The starting design is a 90-residue minibinder that rests its first and third helices against a rhodanese domain-containing protein from unclassified Bacteroidota.

Target: MIYDKIITPLQLKKKIANEDELFIIDTRENTSFLKPIDSAIRLPASKIMEKLDTLPKEKPIILYCSHGVDSFFLMNILITEYGYTDVYSLKSGLEGWHKFIEKGAQ

Starting design: NEEEERADRLYLLMKSLWRRGMRIIRQSLAASGGGDFDFDEVWSRIKPIFDEVLASQDDEELARLLRRFMSFFRAYVRFVQERRRRRRAQ

Predicted starting complex, target first:
């Protein structure tokens, strides 16, 4: 099985609850109507692509986009080509996150 | 559920396409030996792999997401070419 750094919304919720610091990055080129994850920093995928080796390495990095395609691509480049080891991609992106939050809002 | 099954299939296909596409990029870089990386030549080798996978999908949402992945891969091939040109110009 390929090394799996694709995390579910539940796994992300647990990381947020259990870790002191996370670097959560919203990689959307155009923000949709969907609210970003709390404490996320917006850094569009095209800007990350311009300088792939400049992201911080001292904290876990959580990449997300709308549907999980862009962030999966970026995660793989960072891990396989640029030596990052603590980088994750949110499964199904921000849409998956909001569906998860809606189910748990009761 | 259908949404989770689609996501799992998407990631399986993206992993496969990533591996196959990156192998071609790496082979092309090795073959150029310090010369120019030719985007059109490299993409002509990668695109058919994506086209084959896309032609086999009857799930319209899955196909849409794979086409987005294809667009990213194409942009990365161009990024590799451009980064190589910038380094040679310095």
């Amino acid at each position: 099985m390929i090394y799996d750094k694709i995390i579910t919304p539940l796994q992300l919720k647990k990381k947020i609850a259990n870790e002191d610091e996370l670097f959560i990055i919203d990689t959307r080129e155009n923000t949709s109507f969907l609210k970003p994850i709390d404490s996320a920093i917006r850094l569009p995928a095209s800007k990350i692509m311009e300088k792939l080796d400049t992201l911080p390495k001292e904290k876990p990095i959580i990449l997300y986009c709308s549907h999980g395609v862009d962030s999966f691509f970026l995660m793989n480049i960072l891990i396989t080509e640029y030596g990052y080891t603590d980088v994750y991609s949110l499964k199904s992106g921000l849409e998956g996150w909001h569906k998860f939050i809606e189910k748990g809002a009761q | 559920n259908e949404e989770e099954e689609r996501a799992d299939r998407l990631y399986l296909l993206m992993k496969s396409l990533w591996r196959r596409g990156m192998r071609i990029i790496r082979q092309s870089l090795a073959a150029s030996g310090g010369g120019d990386f030719d985007f059109d030549e490299v993409w002509s080798r990668i695109k058919p792999i994506f086209d084959e996978v896309l032609a086999s999908q009857d799930d319209e949402e899955l196909a849409r997401l794979l086409r987005r992945f294809m667009s990213f891969f194409r942009a990365y091939v161009r990024f590799v070419q451009e980064r190589r040109r910038r380094r040679r110009a310095q």

The binder's nonpolar side chains cover target Val69, Phe72 and Phe73, with salt bridges around them. All structures and binding outcomes here are predictions, with no measurements behind them. Each step alters the incumbent, the best design so far. Residues belong to the binder unless marked as the target's.

## Step 1: M14H

Q: Is M14H predicted to be enhancing, neutral or detrimental for affinity?

A: Strongly detrimental. Histidine keeps methionine's contacts with target Val69 and Phe72, but Tyr11 loses target Lys91 and Ser92. A polar ring probably suits this greasy patch poorly.

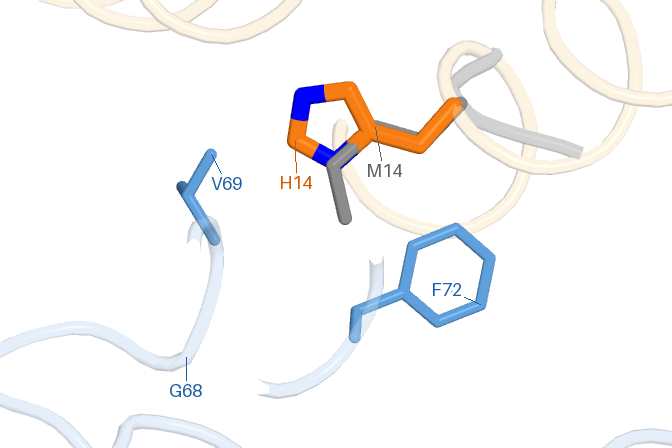
M14H, with the old side chain gray, the new one orange, and target Gly68, Val69 and Phe72 blue. Only one of the repeated predictions is pictured each time, with dashes for its possible hydrogen bonds; the text follows the consensus of the predictions, so the two can differ.

## Step 2: M14E

Q: How does M14E stack up against the incumbent on predicted binding?

A: Behind it. Glutamate keeps target Phe72 but loses target Val69, and Tyr11 gives up its hydrogen bonds to the target backbone. Burying a charge here is likely costly.

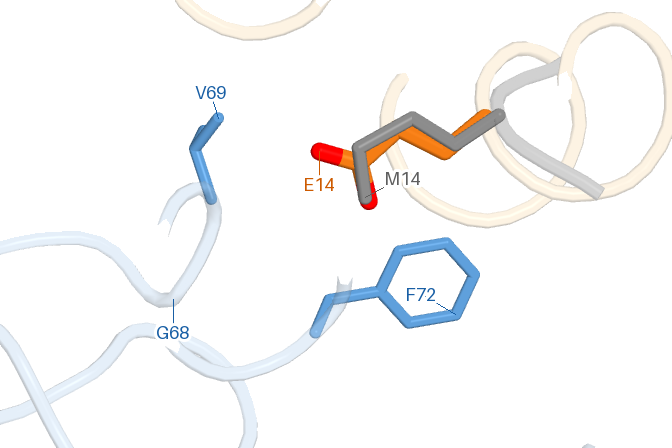
M14E beside target Gly68, Val69 and Phe72.

## Step 3: L10R and F73Y

Q: With L10R and F73Y, is the binder expected to hold on as well as before?

A: No, far less well. Leu10 grazed target Val69 and binder Phe73 met target Phe73, whereas neither replacement makes steady contact. Added polarity at either site could be responsible.

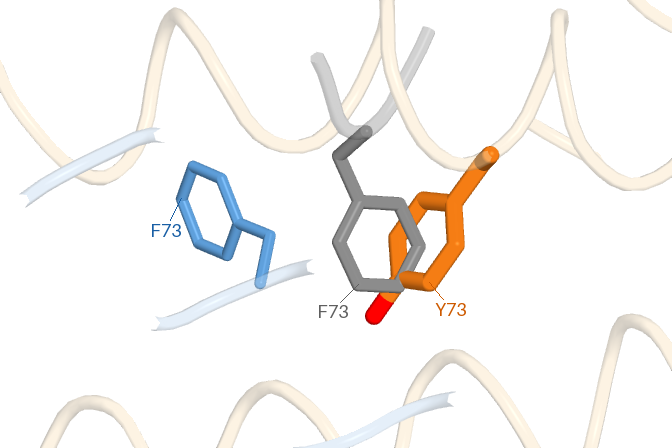
Binder F73Y beside target Phe73.

## Step 4: Y11E and L65I

Q: Do Y11E and L65I enhance, preserve or harm computed affinity?

A: They harm it greatly. Glu11 forms a salt bridge with target Lys91 but loses tyrosine's contact with target Phe72 and its backbone hydrogen bonds. Ile65 loses target His67. The bridge apparently cannot repay these combined losses.

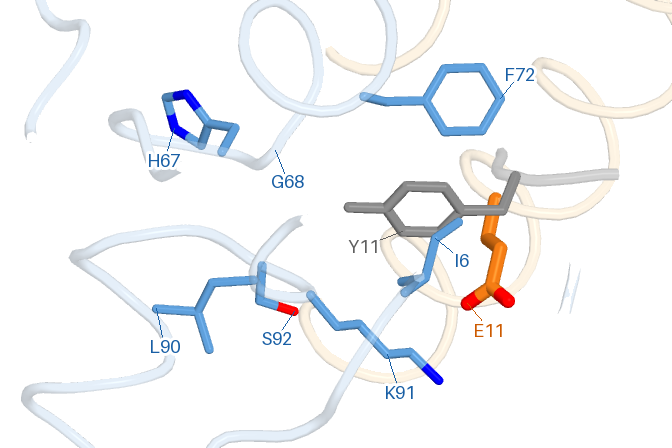
Y11E among target Ile6, Gly68, Phe72, Lys91 and Ser92.

## Step 5: K15G

Q: Where does K15G stand against the incumbent on modelled binding?

A: Far behind. Lys15 lay against target Phe72, and the variant cannot be placed reliably on the target. Glycine removes the side chain and may also loosen the helix.

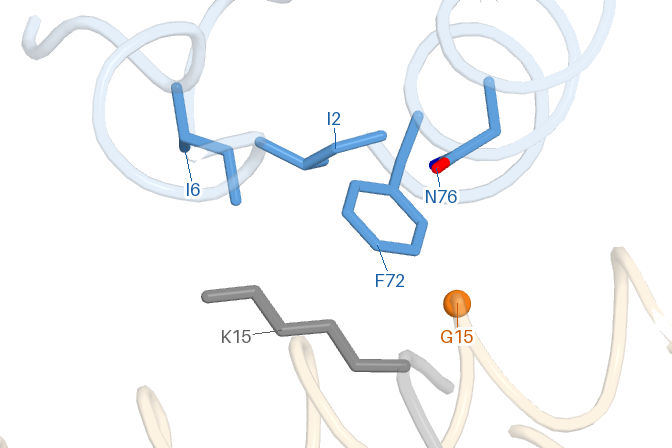
K15G with target Ile2, Ile6, Phe72 and Asn76.

## Step 6: Y76V

Q: Is the Y76V variant predicted to keep its grip?

A: No, it holds much less well. Tyr76 spanned target Met49, Phe73 and Ile77, while valine reaches only target Phe73. It seems too short to cover this surface.

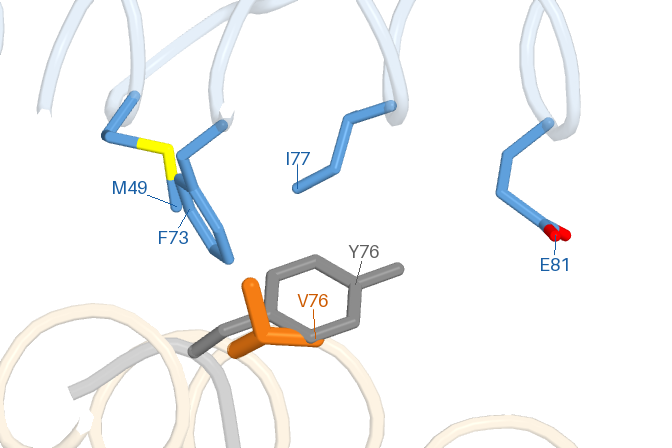
Y76V facing target Met49, Phe73, Ile77 and Glu81.

## Step 7: Y11F and M14I

Q: Are Y11F and M14I together enhancing, neutral or detrimental for predicted affinity?

A: Strongly detrimental. Phe11 gains target Tyr3 but, lacking a hydroxyl, loses the hydrogen bonds to the backbone of target Gly68 and Ser92. Ile14 loses target Val69. Either replacement could explain the drop.

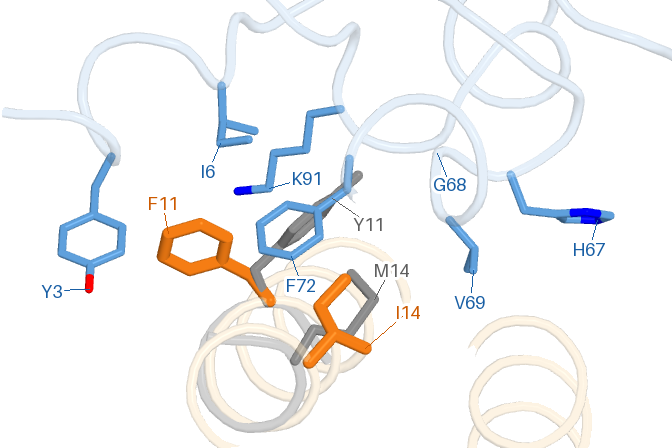
Y11F and M14I near target Tyr3, Ile6, Gly68, Val69 and Phe72.

## Step 8: A7K and F69M

Q: How does A7K with F69M compare with the incumbent on computed binding?

A: It falls behind. Ala7 brushed target Lys91 and Ser92, but Lys7 finds no lasting partner. Met69 keeps target Phe73 while losing target Val69 and Phe72. The binder also shifts, further blurring each replacement's share.

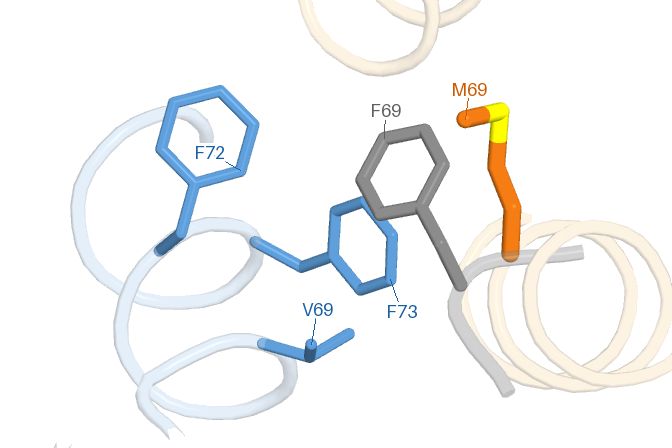
F69M opposite target Val69, Phe72 and Phe73.

## Step 9: R83Y

Q: Is the R83Y variant expected to hold the target as well as before?

A: No, less well. Arg83 hydrogen-bonded to target Tyr82, whereas Tyr83 has no steady contact. Phe79 gains neighbours, but Phe69 loses target Val69 and Phe72, suggesting a poor trade of central packing for peripheral packing.

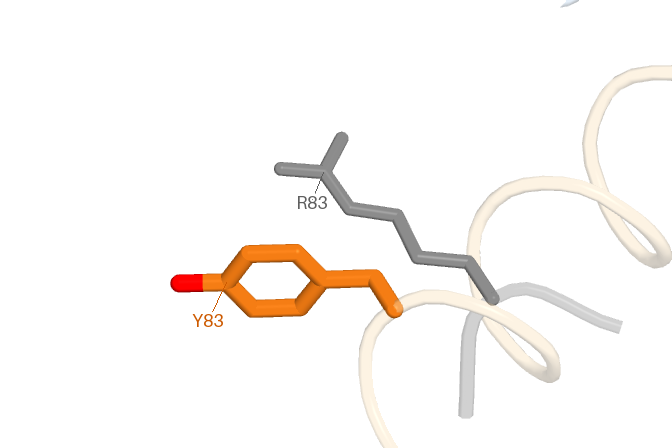
R83Y, with the old binder laid onto the new pose and no target residue near enough to draw.

## Step 10: W18T

Q: How would you classify W18T for predicted affinity: enhancing, neutral or detrimental?

A: Enhancing, and this variant becomes the incumbent. Trp18 touched target Phe73, Asn76 and Ile77, while Thr18 meets target Ile2. Lys15 gains a salt bridge to target Asp4, and Met22 reaches target Ile77. Removing the bulky ring may let its neighbours settle closer.

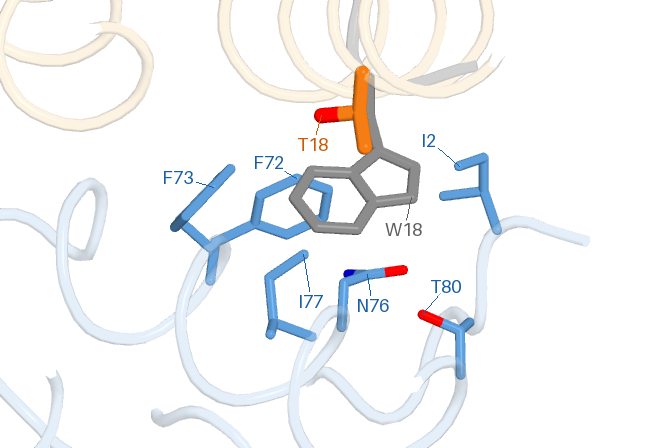
W18T with target Ile2, Phe73, Asn76 and Ile77.

## Step 11: M14F and F72Y

Q: How does M14F with F72Y stack up against the incumbent on modelled binding?

A: Far behind it. Phe14 keeps methionine's partners. Tyr72 hydrogen-bonds to target Asp70 but loses target Met49 and Leu74. The binder shifts, perhaps to fit the added bulk, and its salt bridges to target Lys91 and Lys99 break.

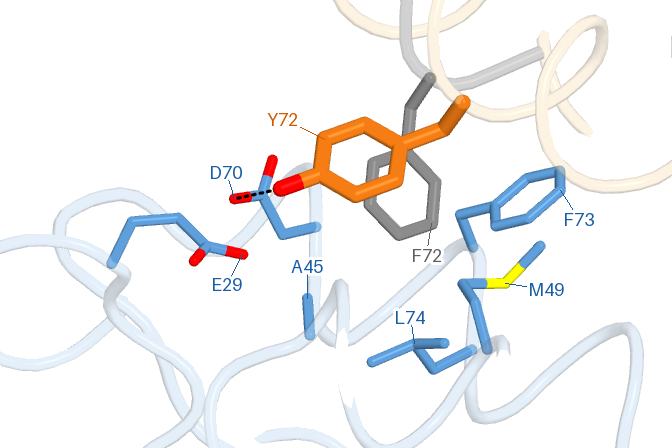
F72Y among target Ala45, Met49, Asp70, Phe73 and Leu74.

## Step 12: K15A and F69Y

Q: With K15A and F69Y, is the predicted hold as good as before?

A: No, it is far weaker. Lys15 engaged target Ile2, Asp4 and Phe72, and Phe69 covered the central nonpolar patch. The variant has no dependable placement, so its contacts cannot tell us why.

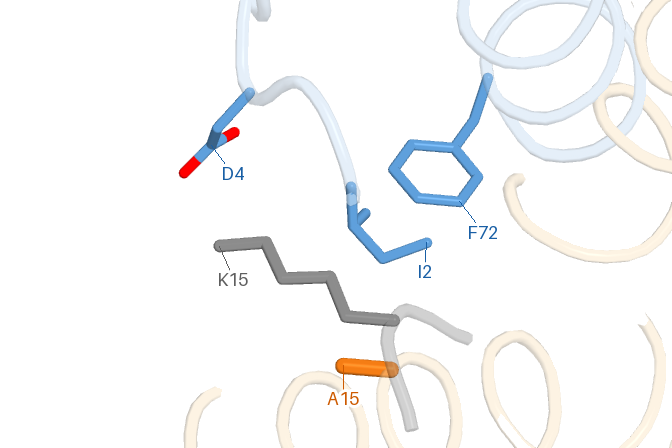
K15A, with the variant laid onto the earlier design's pose, near target Ile2, Asp4 and Phe72.

## Step 13: F69Y

Q: Is F69Y alone enhancing, neutral or detrimental for computed affinity?

A: Detrimental. Tyrosine still meets target Val69, Phe72 and Phe73, where a hydroxyl may be awkward to bury, and Lys15 loses target Asp4 and Phe72. The milder drop suggests that K15A added to the damage in step 12.

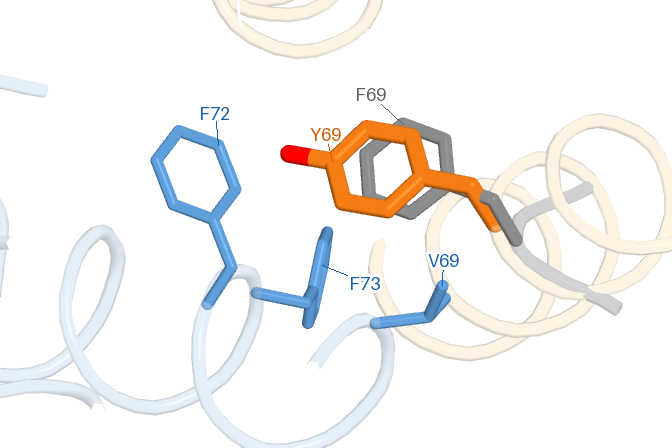
F69Y against target Val69, Phe72 and Phe73.

## Step 14: Y11F and R26K

Q: Where do Y11F and R26K leave predicted binding relative to the incumbent?

A: Behind it. Lys26 preserves arginine's salt bridge to target Glu81, while Phe11 loses target Lys91 and the hydrogen bond to target Ser92. The missing hydroxyl is a plausible cause, though it is not tested alone.

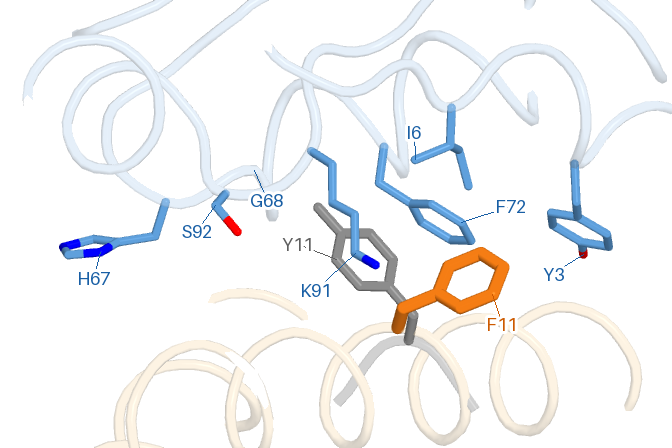
Y11F near target Ile6, Phe72, Lys91 and Ser92.

## Step 15: G21T and F72M

Q: With G21T and F72M, is the binder expected to hold on as well as before?

A: Yes, and even better, so both are carried forward. Met72 keeps target Asp70, Phe73 and Leu74 while releasing target Ala45 and Met49, and Tyr76 gains target Leu52. Position 21 has no steady contact before or after. Flexible methionine may fit more easily, or replacing glycine may steady the helix.

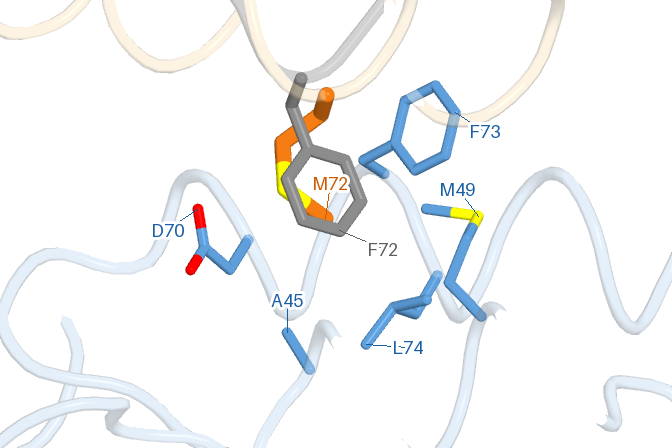
F72M among target Ala45, Met49, Asp70, Phe73 and Leu74.

## Step 16: Y76V and R83Y

Q: Do Y76V and R83Y enhance, preserve or harm modelled affinity?

A: They harm it greatly. Val76 loses target Met49 and Leu52, and Tyr83 touches target Tyr82 without arginine's hydrogen bond. Each replacement also fares poorly alone in the starting design.

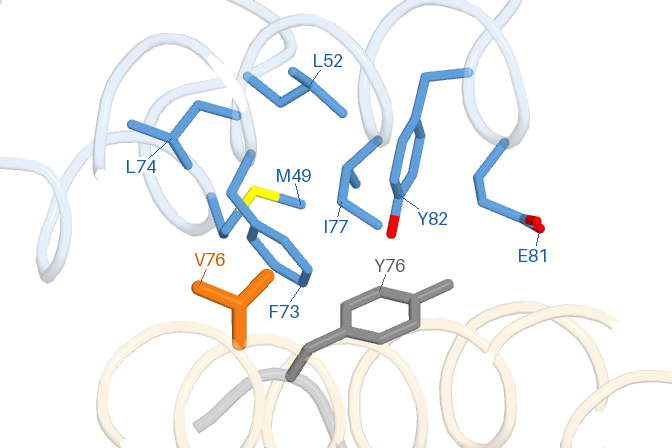
Y76V facing target Met49, Leu52, Phe73 and Ile77.

## Step 17: L10W and Y11N

Q: How does L10W with Y11N stack up against the incumbent on predicted binding?

A: Far behind it. Trp10 touches target Val69, as leucine did. Asn11 keeps target Ile6 but loses target Phe72, Lys91 and Ser92. Asparagine probably lacks the reach, although tryptophan's bulk may contribute.

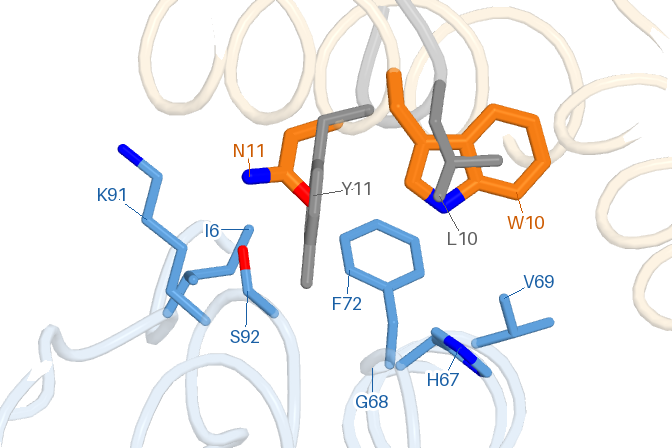
Y11N and L10W near target Ile6, Val69, Phe72, Lys91 and Ser92.

## What this target wants

The best design carries W18T, G21T and F72M. Its predicted binding is far better than the starting design's, and its interface is modelled with confidence.

Final design: NEEEERADRLYLLMKSLTRRTMRIIRQSLAASGGGDFDFDEVWSRIKPIFDEVLASQDDEELARLLRRFMSMFRAYVRFVQERRRRRRAQ

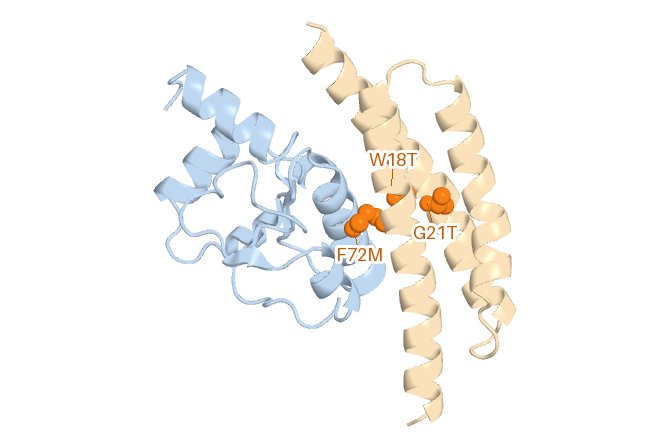
The final complex, with the target pale blue, the binder pale orange and side chains that differ from the start as orange spheres.

The predictions favor nonpolar cover for target Val69, Phe72 and Phe73, supplied by binder Met14, Phe69 and Phe73. They favor tyrosine at 11, for ring packing and a hydrogen bond to the target backbone, and at 76, for reach across target Met49, Leu52 and Ile77. Long, positively charged side chains suit position 15, beside target Phe72, and position 83, beside target Tyr82. Salt bridges from binder Glu3, Arg26 and Arg68 line the rim.

Bigger is not always better: the predictions prefer threonine to tryptophan at 18, and favor Met72 when paired with Thr21. They argue against polar groups in the central patch and against shortening the side chains at 11, 15 or 76.